# An antibody Fv against a bacterial OmpA-like domain

Target, a bacterial OmpA-like domain-containing protein: MIDRLTVRVNFDTDKAVIRKADTGELQKAIAFVKKYPGYDISIEGHTDNVGKDKYNQALSERRAAAVKKYLVENGAANADKIKPTGYGKTRPIADNKTAEGKFRNRRVEILILSE

Starting Fv, heavy and light variable domains: VH: QVQLVQSGAEVKKPGSSVKVSCKASGGNFRRAVIGWVRQAPGQGLEWVGSVVVGPGITNYARKFQGRVTITADKSSNIAYMELTSLRFEDTAVYYCARYEKPKSPSGRISIDLDMIVWGQGTTVTVSS VL: QSALTQPPSASGSPGQSVTISCTGTYNDILRYNYVSWYQQHAGKVPKLMIFEDSQRASGVPDRFSGSKSGNTASLTVSGLQAEDEADYYCSSKPSANIDLVFGGGTKLTVL

This is the structural model for those sequences.
Amino acid sequence: MIDRLTVRVNFDTDKAVIRKADTGELQKAIAFVKKYPGYDISIEGHTDNVGKDKYNQALSERRAAAVKKYLVENGAANADKIKPTGYGKTRPIADNKTAEGKFRNRRVEILILSE
Amino acid sequence: QVQLVQSGAEVKKPGSSVKVSCKASGGNFRRAVIGWVRQAPGQGLEWVGSVVVGPGITNYARKFQGRVTITADKSSNIAYMELTSLRFEDTAVYYCARYEKPKSPSGRISIDLDMIVWGQGTTVTVSS
Amino acid sequence: QSALTQPPSASGSPGQSVTISCTGTYNDILRYNYVSWYQQHAGKVPKLMIFEDSQRASGVPDRFSGSKSGNTASLTVSGLQAEDEADYYCSSKPSANIDLVFGGGTKLTVL
């Protein structure tokens, strides 16, 4: 990975729907991806620790796919360059014991990959 | 096989600038990430910054922000690090390194990058 | 101040095991980020030994091992040999991209 952007689309608990209020974060995602034309892109979906592993895995996959769809539809990159992956609750970046930590863990990460 | 060859030793006065070159051979330089690391005499390794060669995107350690400029010339396969307003404390060996995906004996390849191919180092001495 | 703290020195006799620690100084940096370990012999360039906390790089003897618990990573050298005498650095990438931090280094002496 040569660069990374954390995107805080306001995914409510149990949701993977992109809202009008999320367009600011997604414009940052578009601008970020456009800095690296022709690079392969990984989009990682993540959840907090609330809920079962299987449910969180599926939710994280849907979140990654929603961001991919948005980027492709807005011409930021070709679909064949983007791999969405869900990690469920297995990759926290903050303490799941706090509301702030849970909020930080409910995220999508966009990775620019090296060859 | 990727190789990095750096410019020769330099002696500079305080307040001046130095520009160290790092010529890459082999590999795809346009897709490379080149980092710079320094090591003062008897001291540890200190990351200075990096450049993603293709888009020319740079990142600098906070300590060097405002004094360092890292560039890459894609046509010549040379990366550069320029450090300005030199101080006695800037006396060090300056390394360039190419980031690569590390590989385990089992063939596992990391998605992350580490500094794997190193230049021979360039000694910069700041002296009055 | 370094984001990663290492002991300045470590020593052992041939055949013994030595462990070098690396601890994050803020934000549980090592808890949430991978650790790599580099070896540097005197007058030589650094060499990657361990990546992703515990994976040996290709060409590294199996007596070198890495582990991590919480915000502390460890490099263990078992069956210590004279050639293992070198400086050892941990490194990690905090929340920024390819930004890299090194620990202060540990000089390993073989007695």

The site comprised the target's N-terminal residues M1 to R4, its C-terminal residues around S114 and E115, the patch from K35 to Y39, and the loop from R91 to D95. The heavy chain initially covered both termini and the K35 to Y39 patch, while the light chain met I2, D3 and the loop.

Residues are numbered sequentially along each chain, not by an antibody scheme. Binder residues are marked heavy or light, and unmarked residues belong to the target. All structures and outcomes here came from computation, and none was measured in an assay.

## The target's termini and the CDR3 loops

The first variant was heavy R31K + L113D. Heavy R31 had hydrogen-bonded to the G38 backbone and rested against E115, while heavy L113 lay against M1 and S114. Binding was expected to increase over the start, and this variant became the running best.

The lysine kept both contacts and added Y39. The aspartate hydrogen-bonded to S114 and the M1 backbone, and light Y32 gained a bond to the D95 backbone. A carboxylate plausibly suited those polar groups better than leucine, though neither mutation was tested alone.

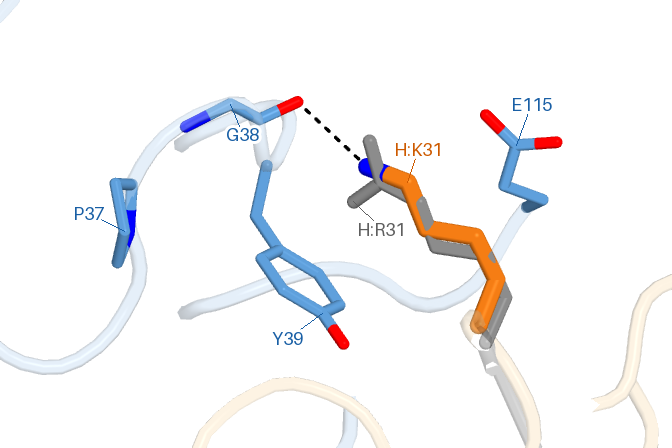
Heavy R31K beside G38, Y39 and E115, with the old side chain gray, the new one orange and target residues blue. In every panel, a dashed line is a polar contact in that particular model; the description keeps to bonds found in a majority of the models.

Light P94D replaced a CDR3 proline that had no steady target contact. Predicted engagement fell far below the running best. The model could not place this variant reliably, so contacts offered no explanation. The proline's rigid backbone may have been shaping the loop.

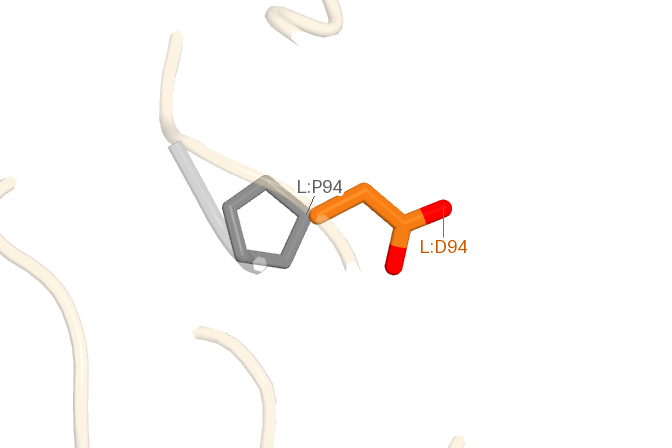
Light P94D overlaid on the earlier pose, with no target residue close enough to draw.

Heavy D112Y changed an aspartate that only grazed M1. In silico, it raised affinity, and it was carried forward. The tyrosine packed against M1 and hydrogen-bonded to R91, while heavy I111 gained contact with the target's L113. An aromatic ring probably gave the methionine a better surface than a short, charged side chain had.

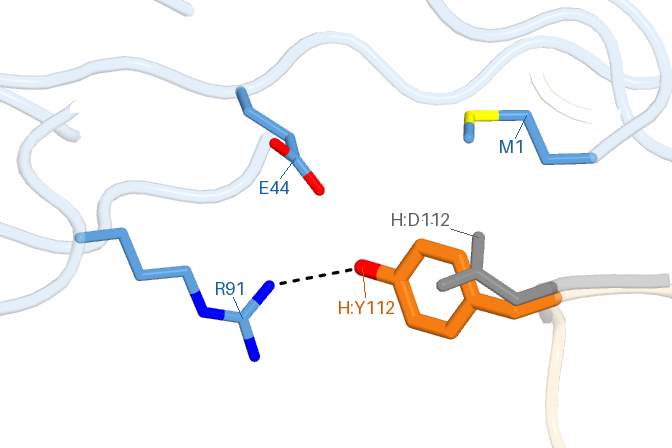
Heavy D112Y with M1, E44 and R91.

## Around G38 and the R91 loop

Heavy K31H + Y112E altered the lysine that contacted G38, Y39 and E115, and the tyrosine that bridged M1 and R91. Binding was expected to decrease sharply, so the running best stood.

The pose shifted. The histidine hydrogen-bonded to E115 but lost G38 and Y39, the glutamate hardly reached M1, and light N97 stopped packing against M1. Either mutation could have been responsible, although both acids seen at heavy 112 made little contact with the methionine.

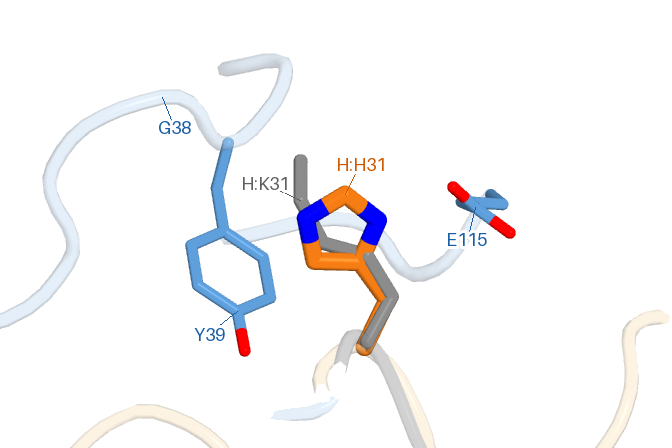
Heavy K31H with G38, Y39 and E115.

Heavy V52A + Y112T came together with light A96P. Heavy V52 had packed against Y36, heavy Y112 had met M1 and R91, and light A96 had brushed D3. Modelled engagement was greatly reduced, and no dependable pose emerged. Two packing side chains had shrunk and proline had removed a backbone NH, but their effects could not be separated.

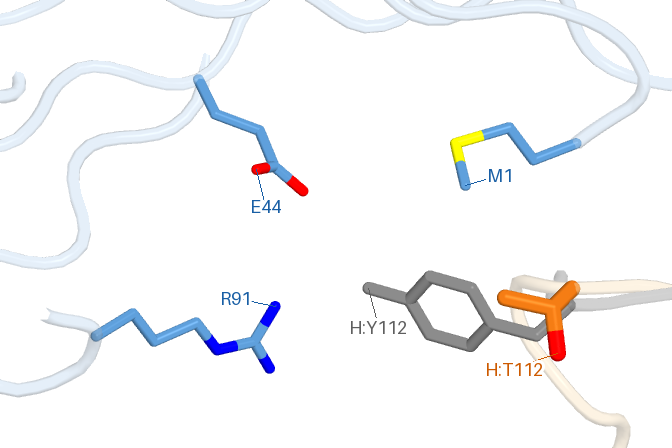
Heavy Y112T overlaid on the earlier pose, with M1, E44 and R91.

The next variant joined heavy K31G + I57M with light Y32N. Heavy K31 had spanned G38, Y39 and E115, heavy I57 had covered K35 and Y36, and light Y32 had lain along P92, I93 and A94. Computed affinity dropped steeply.

The methionine retained both partners, but the glycine only skimmed E115 and the asparagine kept just I93. Light N33 gained a hydrogen bond to R4, while light N97 lost its packing on M1. The reduced coverage at heavy 31 and light 32 was the likelier cause.

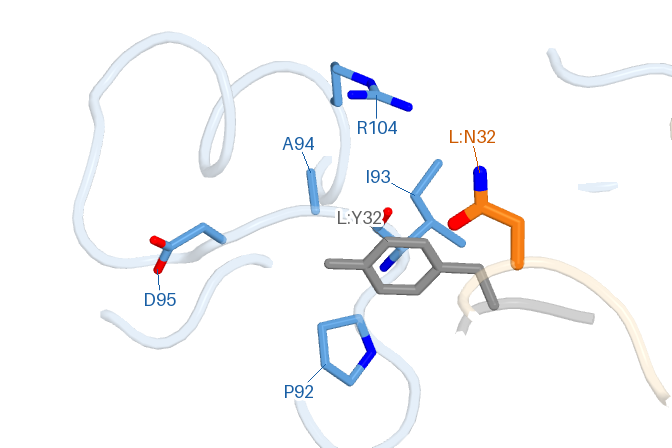
Light Y32N with the P92 to D95 loop and R104.

Heavy K31N with light Y32A + Y34R changed that same lysine and loop-covering tyrosine, along with light Y34, which lightly touched R91. Binding was expected to be much weaker, and the running best again stayed. No trustworthy pose was found. Shorter side chains, or a new positive charge near R91, could have contributed.

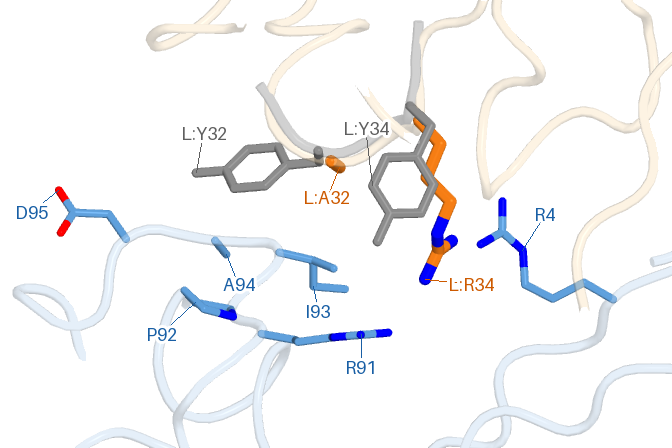
Light Y32A + Y34R with R4 and the R91 to D95 loop.

## Light CDR3 and the N-terminal strand

Light N97I replaced an asparagine that packed against M1 and hydrogen-bonded to its backbone. Predicted engagement was comparable to the running best, and the variant was not kept. The isoleucine packed against I2 instead, apparently trading a polar contact for a hydrophobic one of similar worth.

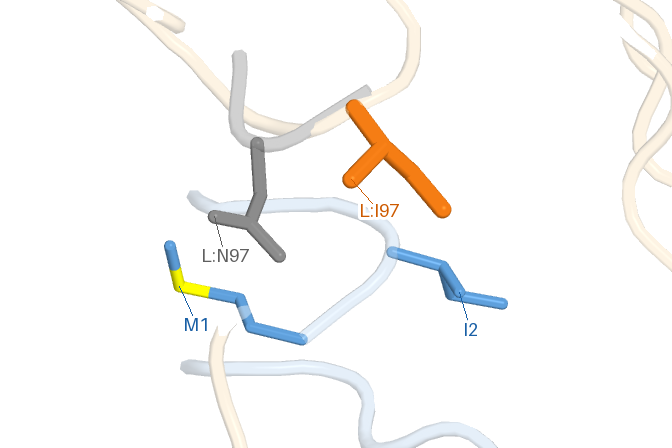
Light N97I with M1 and I2.

Light S95V changed a serine at the edge of R4. In silico, affinity stayed about level, and this too was set aside. The valine made no lasting contact, suggesting that the serine's faint one had mattered little.

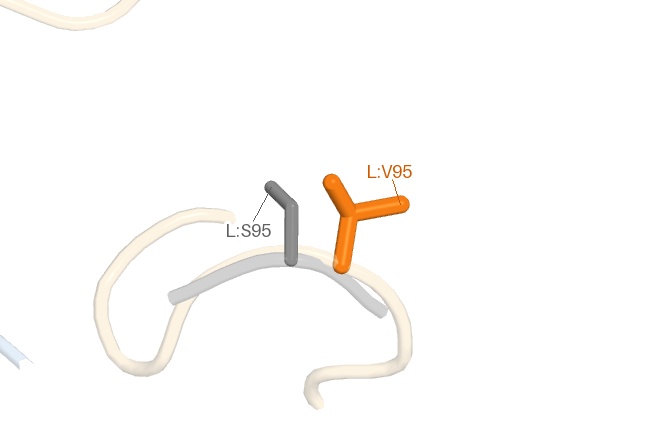
Light S95V, with no target residue close enough to draw.

Heavy P105K was then combined with light S95G + N97I. Heavy P105 had no regular target partner, light S95 grazed R4, and light N97 bonded to M1. Binding was expected to increase, and all three mutations entered the running best.

Light CDR3 now paired with the target's strand through backbone hydrogen bonds: light A96 with R4, light I97 with D3, and light I98 with I2. Light I97 also packed against D3, and heavy V52 reached I2. The new lysine made no steady contact, and the glycine still only grazed R4. Glycine's flexibility may have let the loop align, since light N97I alone had not helped, but neither light S95G nor heavy P105K was isolated.

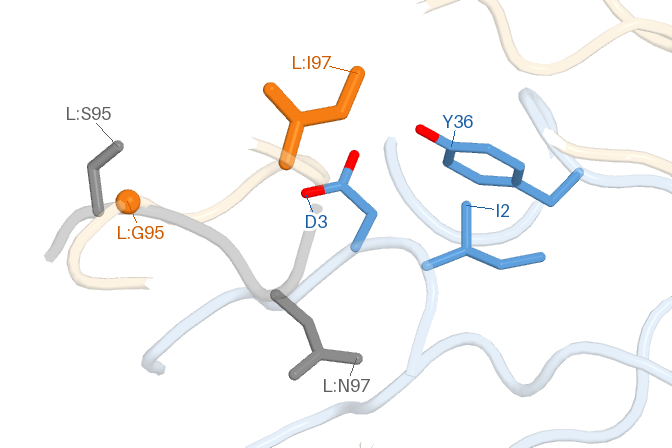
Light S95G + N97I with I2, D3 and Y36, the old binder overlaid on the new pose.

Light P94D was tried again in this background, where the proline just touched R4. Modelled engagement was far poorer. The aspartate found no stable partner, and all three backbone pairings disappeared, although light I97 gained packing on M1 and R4. Two large losses from this single mutation suggested that the proline supported the loop's shape, or that an acid was poorly tolerated there.

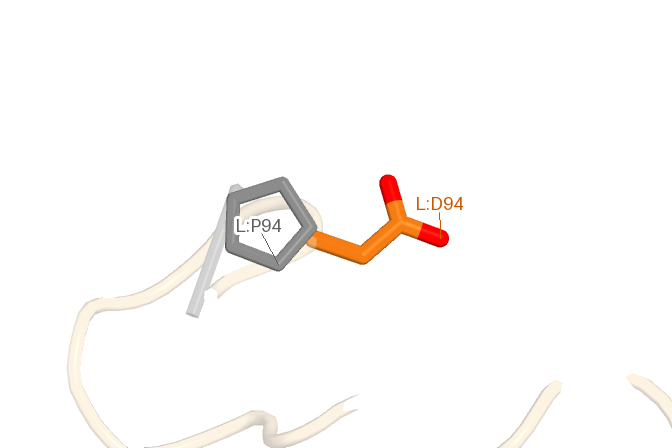
Light P94D, the old binder overlaid on the new pose, with no target residue close enough to draw.

## The CDR1 loops and neighbouring CDR3 positions

Heavy N28I came with light Y34L + A96I. Heavy N28 had hydrogen-bonded to E115, light Y34 had brushed R91, and light A96 had paired with the R4 backbone. Computed affinity was lower, and the variant was dropped.

Heavy I28 and light L34 made no consistent contact, light I96 only skimmed D3 and R4, and light I97 lost its bond to D3. Heavy K31 exchanged G38 and Y39 for a salt bridge with E115, and light G95 gained a backbone bond to R4. Those gains apparently did not repay the losses, which could not be assigned to one mutation.

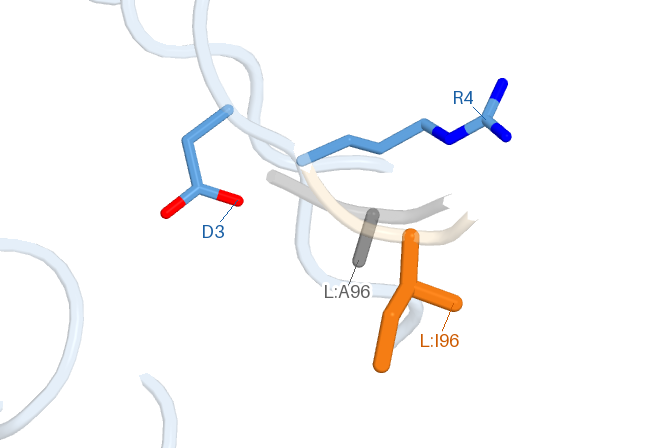
Light A96I with D3 and R4.

Light Y32M replaced the tyrosine that covered P92 to A94 and hydrogen-bonded to the D95 backbone. Binding was expected to decrease, leaving the running best unchanged. The methionine did not hold the loop, and the backbone bonds from light A96 and I97 were lost as their packing moved to D3 and I2. The flat ring and its hydroxyl probably anchored the light chain in a way that a flexible hydrophobic side chain could not.

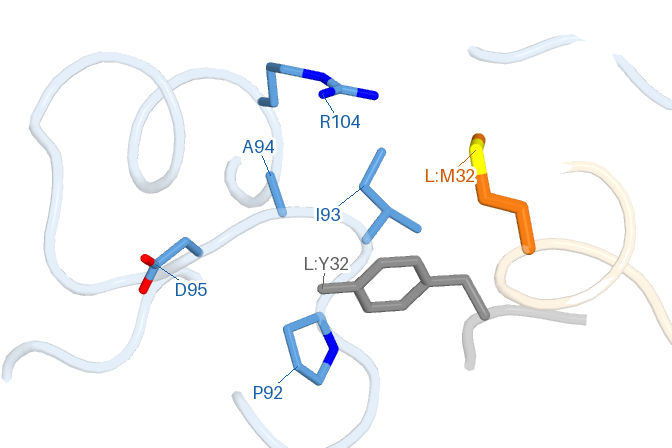
Light Y32M with the P92 to D95 loop and R104.

Heavy R30S shortened an arginine that made marginal contact with Y39. Predicted engagement was essentially unchanged, and the mutation was not adopted. Serine kept the same faint contact, so length and charge seemed unimportant here.

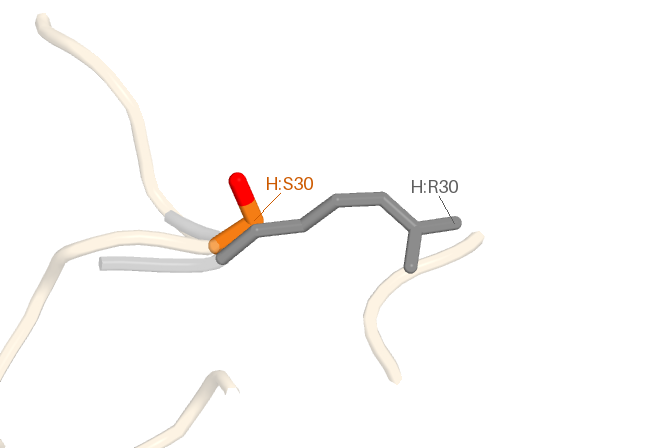
Heavy R30S, with no target residue close enough to draw.

Heavy I109S altered a CDR3 isoleucine without a steady target partner. In silico, affinity held about level, and the running best was retained. The serine likewise stayed clear of the target, consistent with a position outside the interface.

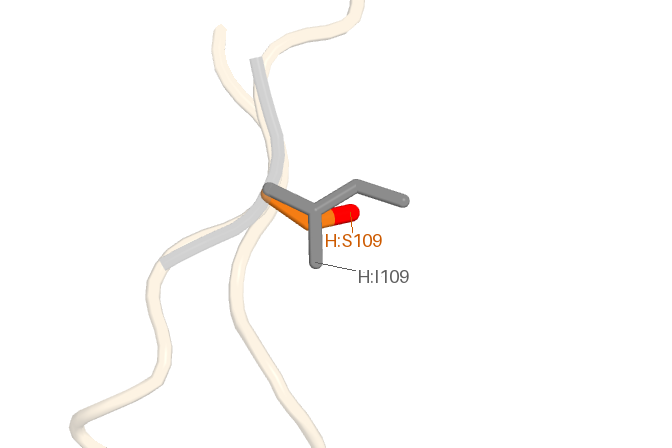
Heavy I109S, with no target residue close enough to draw.

## What the predictions favored

The best design carried heavy R31K + P105K + D112Y + L113D and light S95G + N97I. It was predicted to bind far better than the start, with a confidently modelled interface.

Its sequence: VH: QVQLVQSGAEVKKPGSSVKVSCKASGGNFRKAVIGWVRQAPGQGLEWVGSVVVGPGITNYARKFQGRVTITADKSSNIAYMELTSLRFEDTAVYYCARYEKPKSKSGRISIYDDMIVWGQGTTVTVSS VL: QSALTQPPSASGSPGQSVTISCTGTYNDILRYNYVSWYQQHAGKVPKLMIFEDSQRASGVPDRFSGSKSGNTASLTVSGLQAEDEADYYCSSKPGAIIDLVFGGGTKLTVL

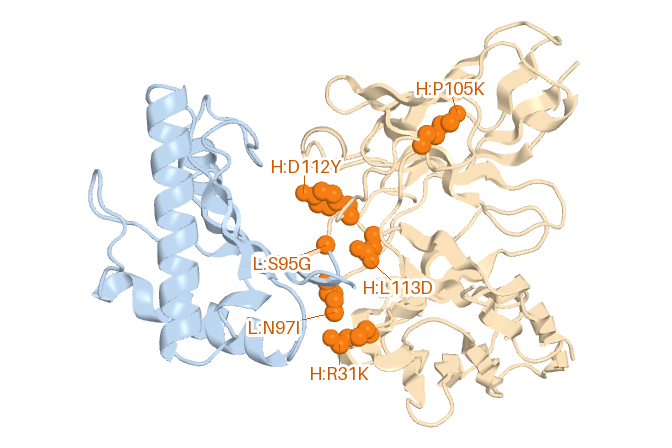
The whole final complex, with the target pale blue, the binder pale orange and side chains that differ from the start as orange spheres.

The predictions favored a binder that gripped the target's N-terminal strand through backbone bonds, from heavy I111 to M1 and from light 96 to 98 along R4 to I2. Around that strand, they favored tyrosine at heavy 112 against M1 and aspartate at heavy 113 between M1 and S114. Hydrophobic heavy V33, V52, P55 and I57, with light I98, covered I2 and the K35 to Y39 patch, though none was tested alone.

At the flanks, they favored tyrosine at light 32 along P92 to D95, and a long basic residue at heavy 31 reaching the G38 backbone. Heavy N28 and K101 supplied hydrogen bonds to the C-terminal residues.

The clearest things to avoid were aspartate in place of light P94 and methionine in place of light Y32. Shorter side chains at heavy 31 or 112, and proline or isoleucine at light 96, were disfavored only in combination with other mutations. Heavy 30 and 109 each accepted serine with little predicted effect.